Substitutions in a minibinder against a hypersensitive response-inducing protein

The target is a hypersensitive response-inducing protein from Sordariomycetes, possibly a single domain of it.

Target sequence: MQFSAAILAVAAASMASAEAVFKISGFSASCIPHSAQCVYEFGALKPGTMQTEPQPCRAQVVGTDGTLPEIAQGTCGDSTSLSFTVTKADGGLVFAINERFTPSSVQTSKHTIPAAELEMQQTGASSQQVYKGPAAFDTEF

Starting binder sequence: SREKIARLLAESFRMIAENREDLSEKQIMNFESNLNSIRRYFEENPDASEELQKQVVRFLEEYSALIRRRIRAGRAARAAAAQ

All structures and binding effects described here are computed, and none is measured.

1. What does S37N do to the starting binder, our first working design? S37, on helix 2, only grazes target S105. No real change in affinity is predicted, so the working design stays. N37 brushes target F101 and S105, while binder R69 loses a hydrogen bond to the backbone of target A20. Neither small polar side chain seems to engage much in this pose.

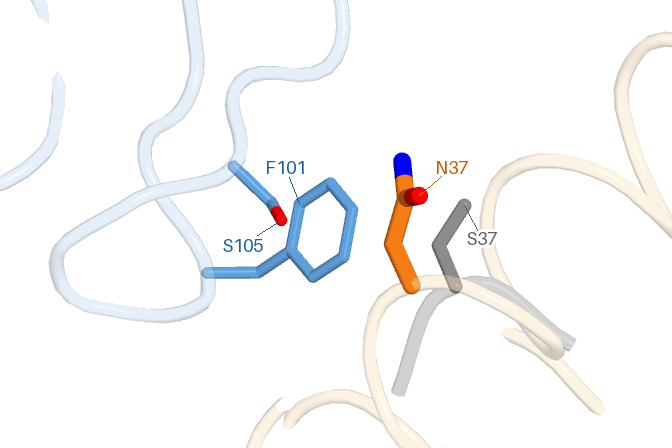
S37N near target F101 and S105, with the old side chain gray, the new one orange and target residues blue. Each close-up shows one of several predicted models, with close polar atoms joined by dashes; the text counts only contacts that most of the models share.

2. How does Q27K/F59K affect binding? Q27, on helix 2, has slight contact with target E19, and F59, on helix 3, lies against target E99 and F101. The pair is predicted to strengthen binding and enters the working design. K27 forms a salt bridge with E19. K59 forms one with E99, hydrogen-bonds to target S81 and still rests on F101, though near the like-charged target K46. Binder S37 also gains hydrogen bonds to target S104 and S105. Pairing lysines with acidic residues probably helps, but their shares cannot be separated.

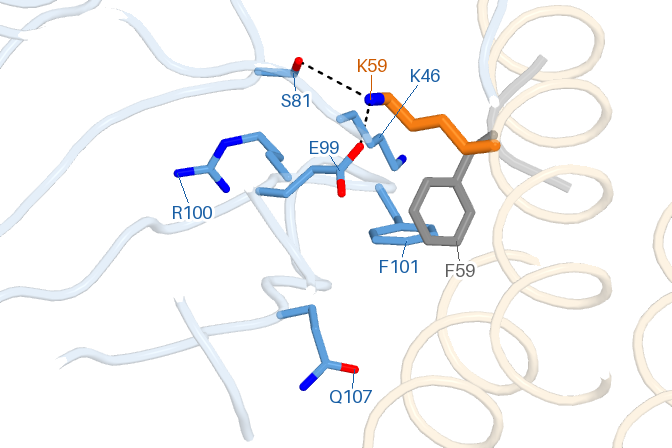
F59K among target K46, S81, E99 and F101.

3. What happens with R70K/G74Y on helix 3? R70 lies against target A18 and E19, hydrogen-bonds to their backbones and forms a salt bridge with E19; G74 has no lasting target contact. This candidate is predicted to bind more weakly and is dropped. K70 rests on target F141 instead, Y74 finds no partner, and binder K27 loses its salt bridge. Letting go of the target's A18–E19 loop may be the cost.

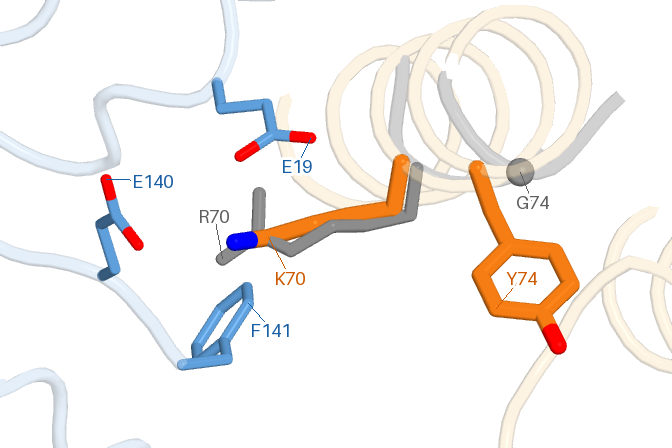
R70K/G74Y near target E19, E140 and F141, with the old binder overlaid on the new pose.

4. Does N30A change anything? N30, on helix 2, sits against target F141. The substitution is expected to enhance affinity and is carried forward. A30 touches the same residue, so the contacts do not explain the gain, although alanine generally suits a helix better than asparagine does.

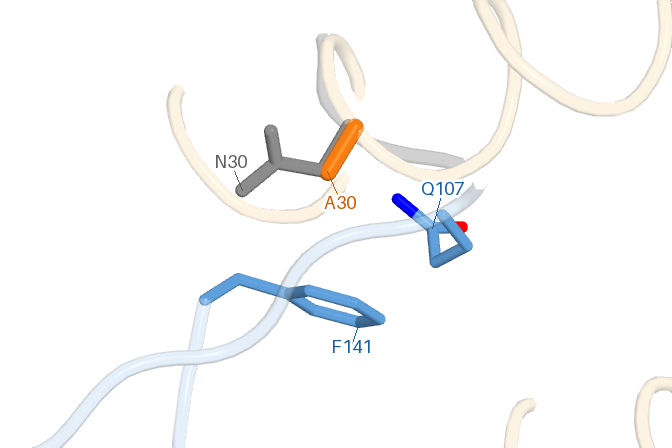
N30A beside target Q107 and F141.

5. How does A30P/N34L fare? On helix 2, A30 touches target F141 and N34 lies against target F101 and Q107. Predicted binding is about level, and the working design is retained. P30 leaves F141, as does binder K26, while L34 extends its reach to target S105 and V106. Broader packing by leucine may offset those losses and proline's poor fit in a helix.

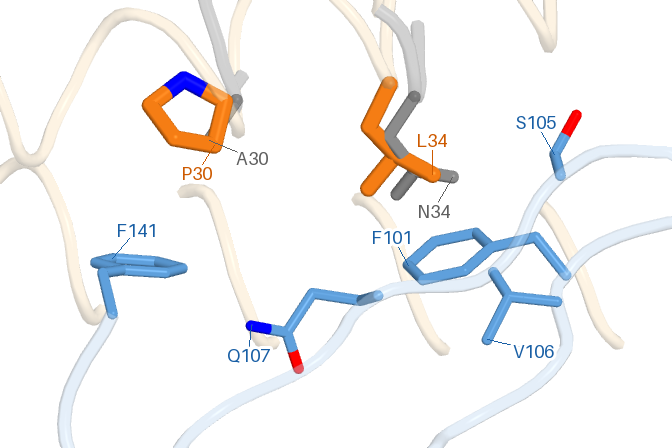
A30P/N34L with target F101, S105, V106, Q107 and F141.

6. What is the effect of I38T/Y63V? I38, on helix 2, contacts target F101 and T102, and its backbone hydrogen-bonds to target S105. Y63, on helix 3, lies against F101 and target Q107, hydrogen-bonding to the latter. The modelled interaction is about as strong as before, and neither substitution is kept. T38 hydrogen-bonds to S105, V63 retains F101, and binder S37 loses its hydrogen bonds. Binder L60 now meets F101, so continued cover of that ring may make the smaller side chains tolerable.

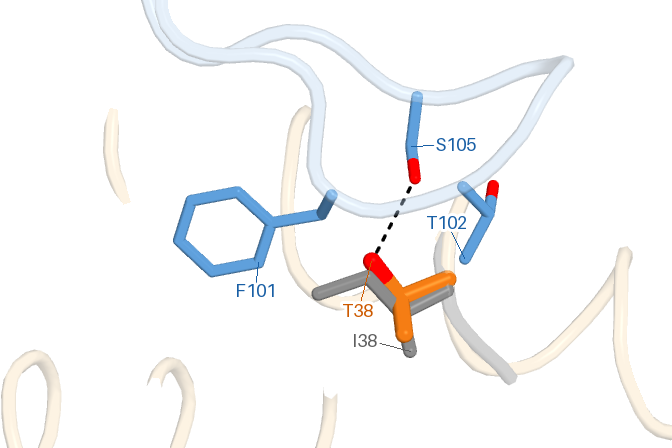
I38T next to target F101, T102 and S105.

7. Where does E43D/R70F lead? E43, on helix 2, makes no consistent target contact, whereas R70 holds target A18 and E19 through packing and backbone hydrogen bonds. The modelled interaction gets stronger, and this candidate becomes the working design. F70 gives up the hydrogen bonds but lies across target A18, E19, A20 and F141. Since D43 remains off the interface, nonpolar packing at 70 is the likelier cause, though it is not tested alone here.

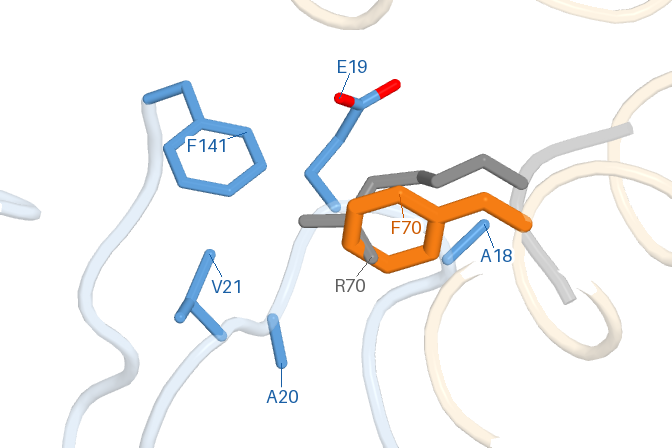
R70F with target A18, E19, A20, V21 and F141.

8. What follows from I5V/F31S? I5, on helix 1, has no regular contact with the target; F31, on helix 2, rests on target F141. The pair is predicted to destabilize the complex greatly and is discarded. Neither new residue holds the target, and binder F70 slips off target A18 and A20. Losing the aromatic partner of F141 is the probable reason, though I5V could also affect the binder's fold.

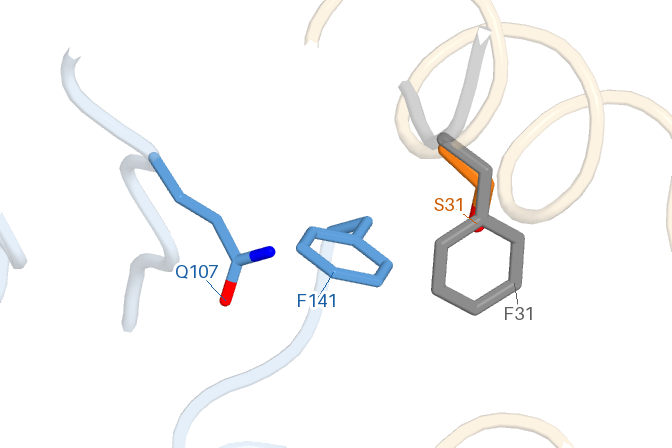
F31S near target Q107 and F141.

9. Does A73L alter the picture? A73, on helix 3, touches target A18. Affinity is expected to stay much the same, so alanine remains. L73 also touches A18, but binder F70 loses contact with A18 and target A20. The larger side chain seems to redistribute packing without adding to it.

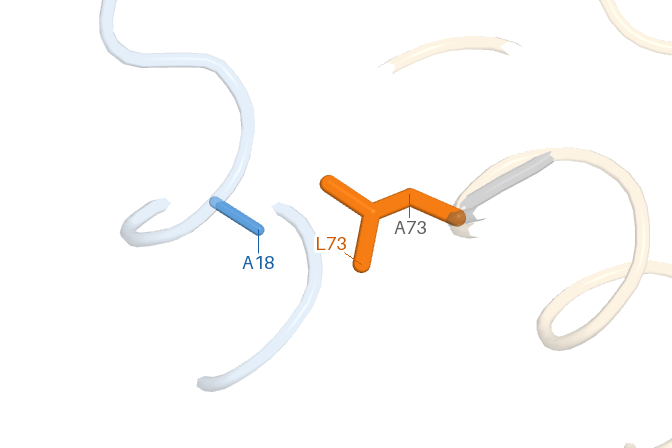
A73L beside target A18, with the old binder overlaid on the new pose.

10. What about K26T? K26, on helix 2, lies against target F141 and hydrogen-bonds to its backbone. Predicted binding hardly moves, and the working design keeps lysine. T26 preserves the packing without the hydrogen bond, which suggests that this bond contributes little.

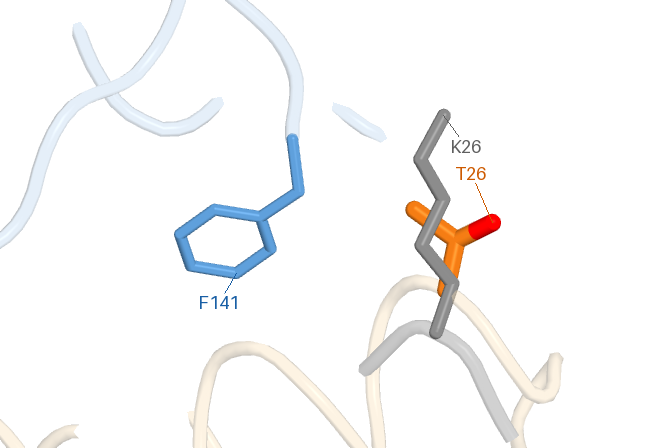
K26T next to target F141.

11. How does the complex respond to I38Y/Y41N on helix 2? I38 contacts target F101, T102 and S105, and Y41 lies over target T102 and P103. This candidate is predicted to bind far more weakly and is set aside. It has no reliable modelled placement, so its contacts cannot be read. Tyrosine may crowd the space at 38, asparagine may leave P103 poorly covered, or both.

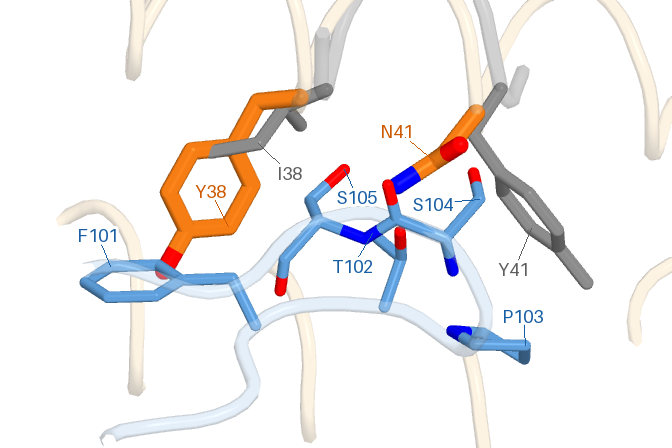
I38Y/Y41N laid onto the earlier design's pose, near target F101, T102, P103, S104 and S105.

12. What does N34S/L66K bring? N34 lies against target F101 and Q107, while L66, on helix 3, skims target A20 and V21. The pair is expected to reduce affinity and is not adopted. S34 hydrogen-bonds to Q107 but no longer packs against F101, and K66 only brushes target V21, E99 and Q107. Reduced cover of F101 or a charge without a firm partner could account for the result.

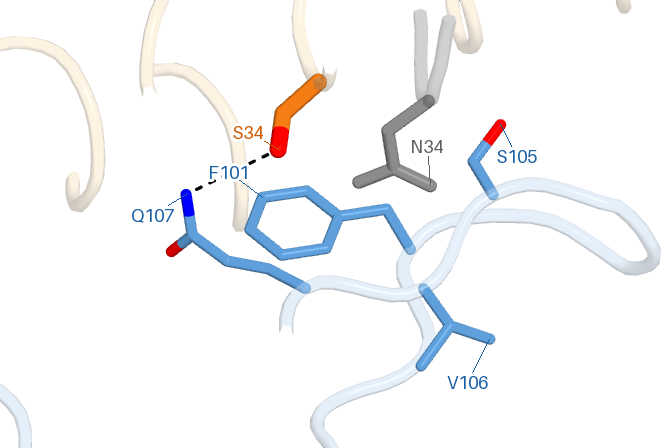
N34S with target F101, S105, V106 and Q107.

13. How does S37Y/K59E turn out? S37 hydrogen-bonds to target S105 and the backbone of target S104. K59 has a salt bridge with target E99, a hydrogen bond to target S81 and contact with target F101. These substitutions are predicted to weaken binding sharply, so the working design stands. No trustworthy pose emerges. Glutamate at 59 would plausibly repel E99, and tyrosine at 37 may be too bulky beside S104 and S105.

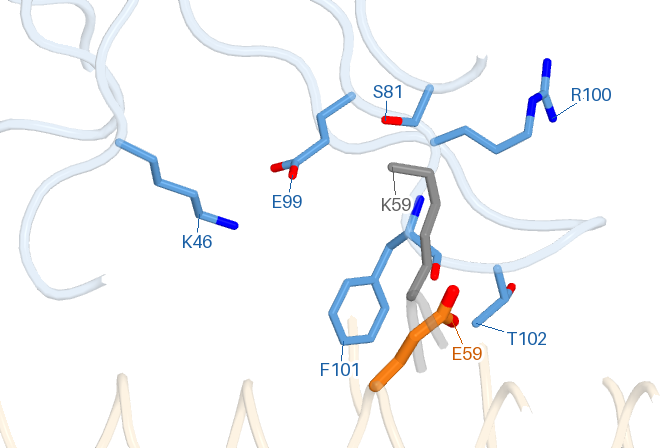
K59E with target K46, S81, E99 and F101.

14. What does F70L do on its own? F70 spans target A18, E19, A20 and F141. The complex is predicted to be about equally stable, and phenylalanine stays. L70 retains E19 and F141, and binder L66 moves into contact with F141. An aromatic ring is apparently optional here if another nonpolar group fills the space.

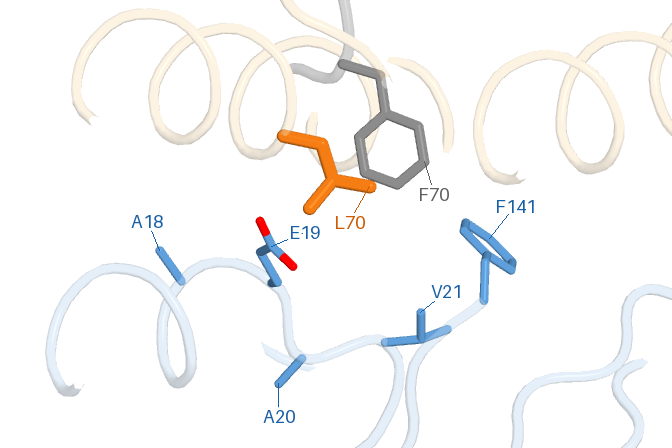
F70L among target A18, E19, A20, V21 and F141.

15. What comes of N34S/F42H on helix 2? N34 contacts target F101 and Q107, and F42 just reaches target T102. The modelled interaction gets much weaker, and the candidate is dropped. S34 again hydrogen-bonds to Q107, while H42 has no persistent target contact. The loss exceeds that of candidate 12, which shares N34S, hinting that F42 matters, perhaps by supporting the binder's own fold.

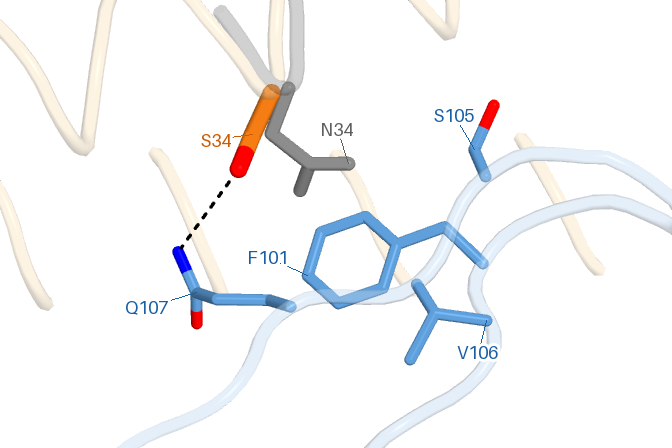
N34S, from N34S/F42H, beside target F101, S105, V106 and Q107.

16. How does N34L/F70R compare? N34 sits on target F101 and Q107, and F70 covers target A18, E19, A20 and F141. The combination is predicted to destabilize the complex and is not kept. L34 adds contact with target S105. R70 hydrogen-bonds to the A18 and E19 backbones and forms a salt bridge with E19, but leaves F141, while binder K59 loses its salt bridge to target E99. Together with candidate 7, this suggests that arginine suits position 70 less well than phenylalanine.

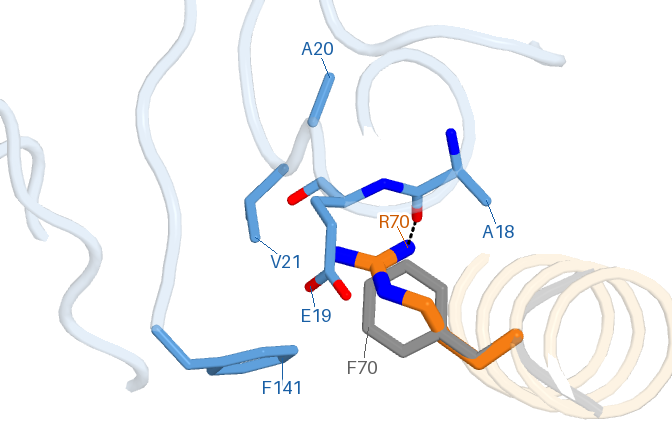
F70R near target A18, E19, A20 and F141, with the old binder overlaid on the new pose.

17. Does A30N/R39K shift binding? On helix 2, A30 touches target F141 and R39 has no sustained target contact. Little difference in affinity is expected, and the working design is unchanged. N30 also touches F141, and K39 stays off the interface. Restoring asparagine does not visibly undo the gain of candidate 4, so alanine's advantage may depend on the surrounding sequence.

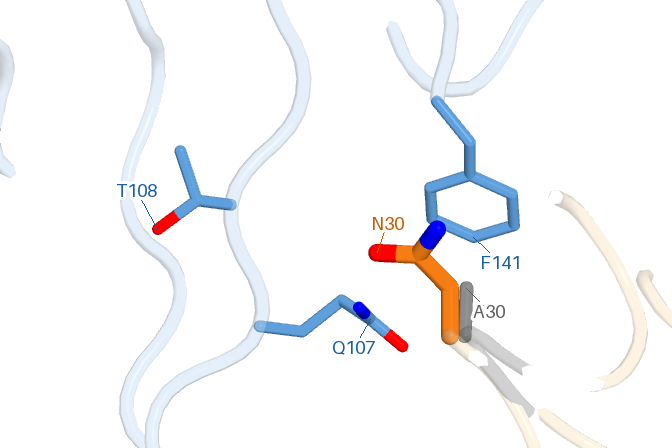
A30N near target Q107, T108 and F141.

18. What results from F70Y? F70 rests against target A18, E19, A20 and F141. This candidate is predicted to bind about as tightly and does not replace the working design. Y70 contacts E19, F141 and target V21, and hydrogen-bonds to the backbones of E19 and F141, while binder K26 loses its bond to F141. The added hydroxyl seems to trade interactions without a net benefit.

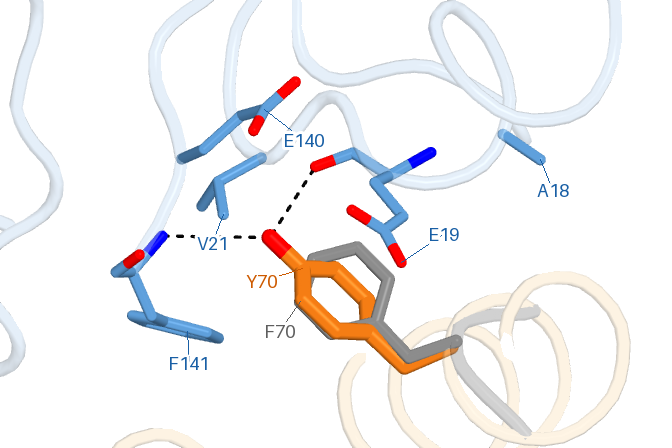
F70Y near target E19, V21 and F141, with the old binder overlaid on the new pose.

19. What does A30D/L52I do? A30 touches target F141, and L52, on helix 3, lies against target P103. The pair is predicted to weaken binding and is left out. D30 keeps F141 and gains a backbone hydrogen bond to target Q107, but I52 only grazes P103, and binder K27 loses its salt bridge with target E19. A negative charge beside F141 and looser packing on P103 are both plausible causes.

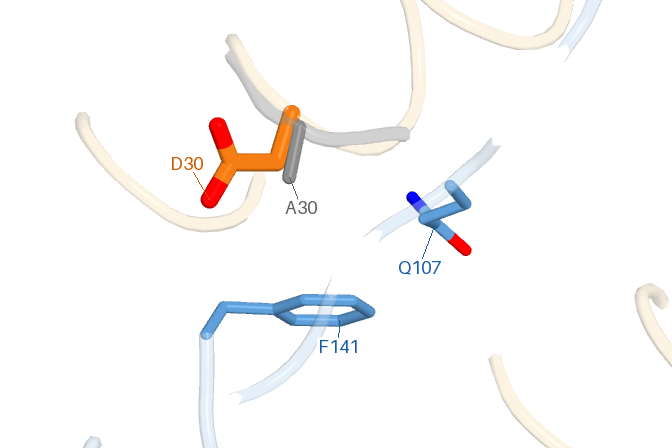
A30D near target Q107 and F141, with the old binder overlaid on the new pose.

The best design overall is candidate 7, which carries Q27K/N30A/E43D/F59K/R70F. It has a confidently modelled interface and is predicted to bind far more tightly than the starting binder.

Final binder sequence: SREKIARLLAESFRMIAENREDLSEKKIMAFESNLNSIRRYFDENPDASEELQKQVVRKLEEYSALIRRFIRAGRAARAAAAQ

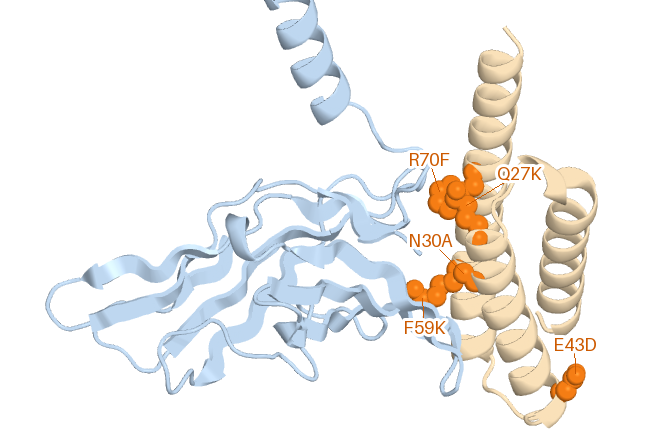
The final complex, with the target pale blue, the binder pale orange and the side chains that differ from the start as orange spheres.

The predictions favor a binder whose helices 2 and 3 cover target F141, F101 and P103. Around F141, they favor phenylalanine at binder 31, alanine or perhaps asparagine at 30, and phenylalanine, leucine or tyrosine at 70. Along target F101 to S105, they favor a small polar residue at binder 37, a medium-sized one at 38, tyrosine at 41 and leucine at 52, with asparagine at 34 and phenylalanine at 42 retained. They also favor lysines at binder 27 and 59, facing target E19 and E99. Individual hydrogen bonds from binder 26 and 63 appear dispensable.

The predictions argue against serine at binder 31 or 34, tyrosine at 37 or 38, polar replacements at 41 or 42, acidic residues at 30 or 59, and positive charges at 66 or 70. Each of these warnings comes from paired substitutions, so the blame on any single position remains an inference.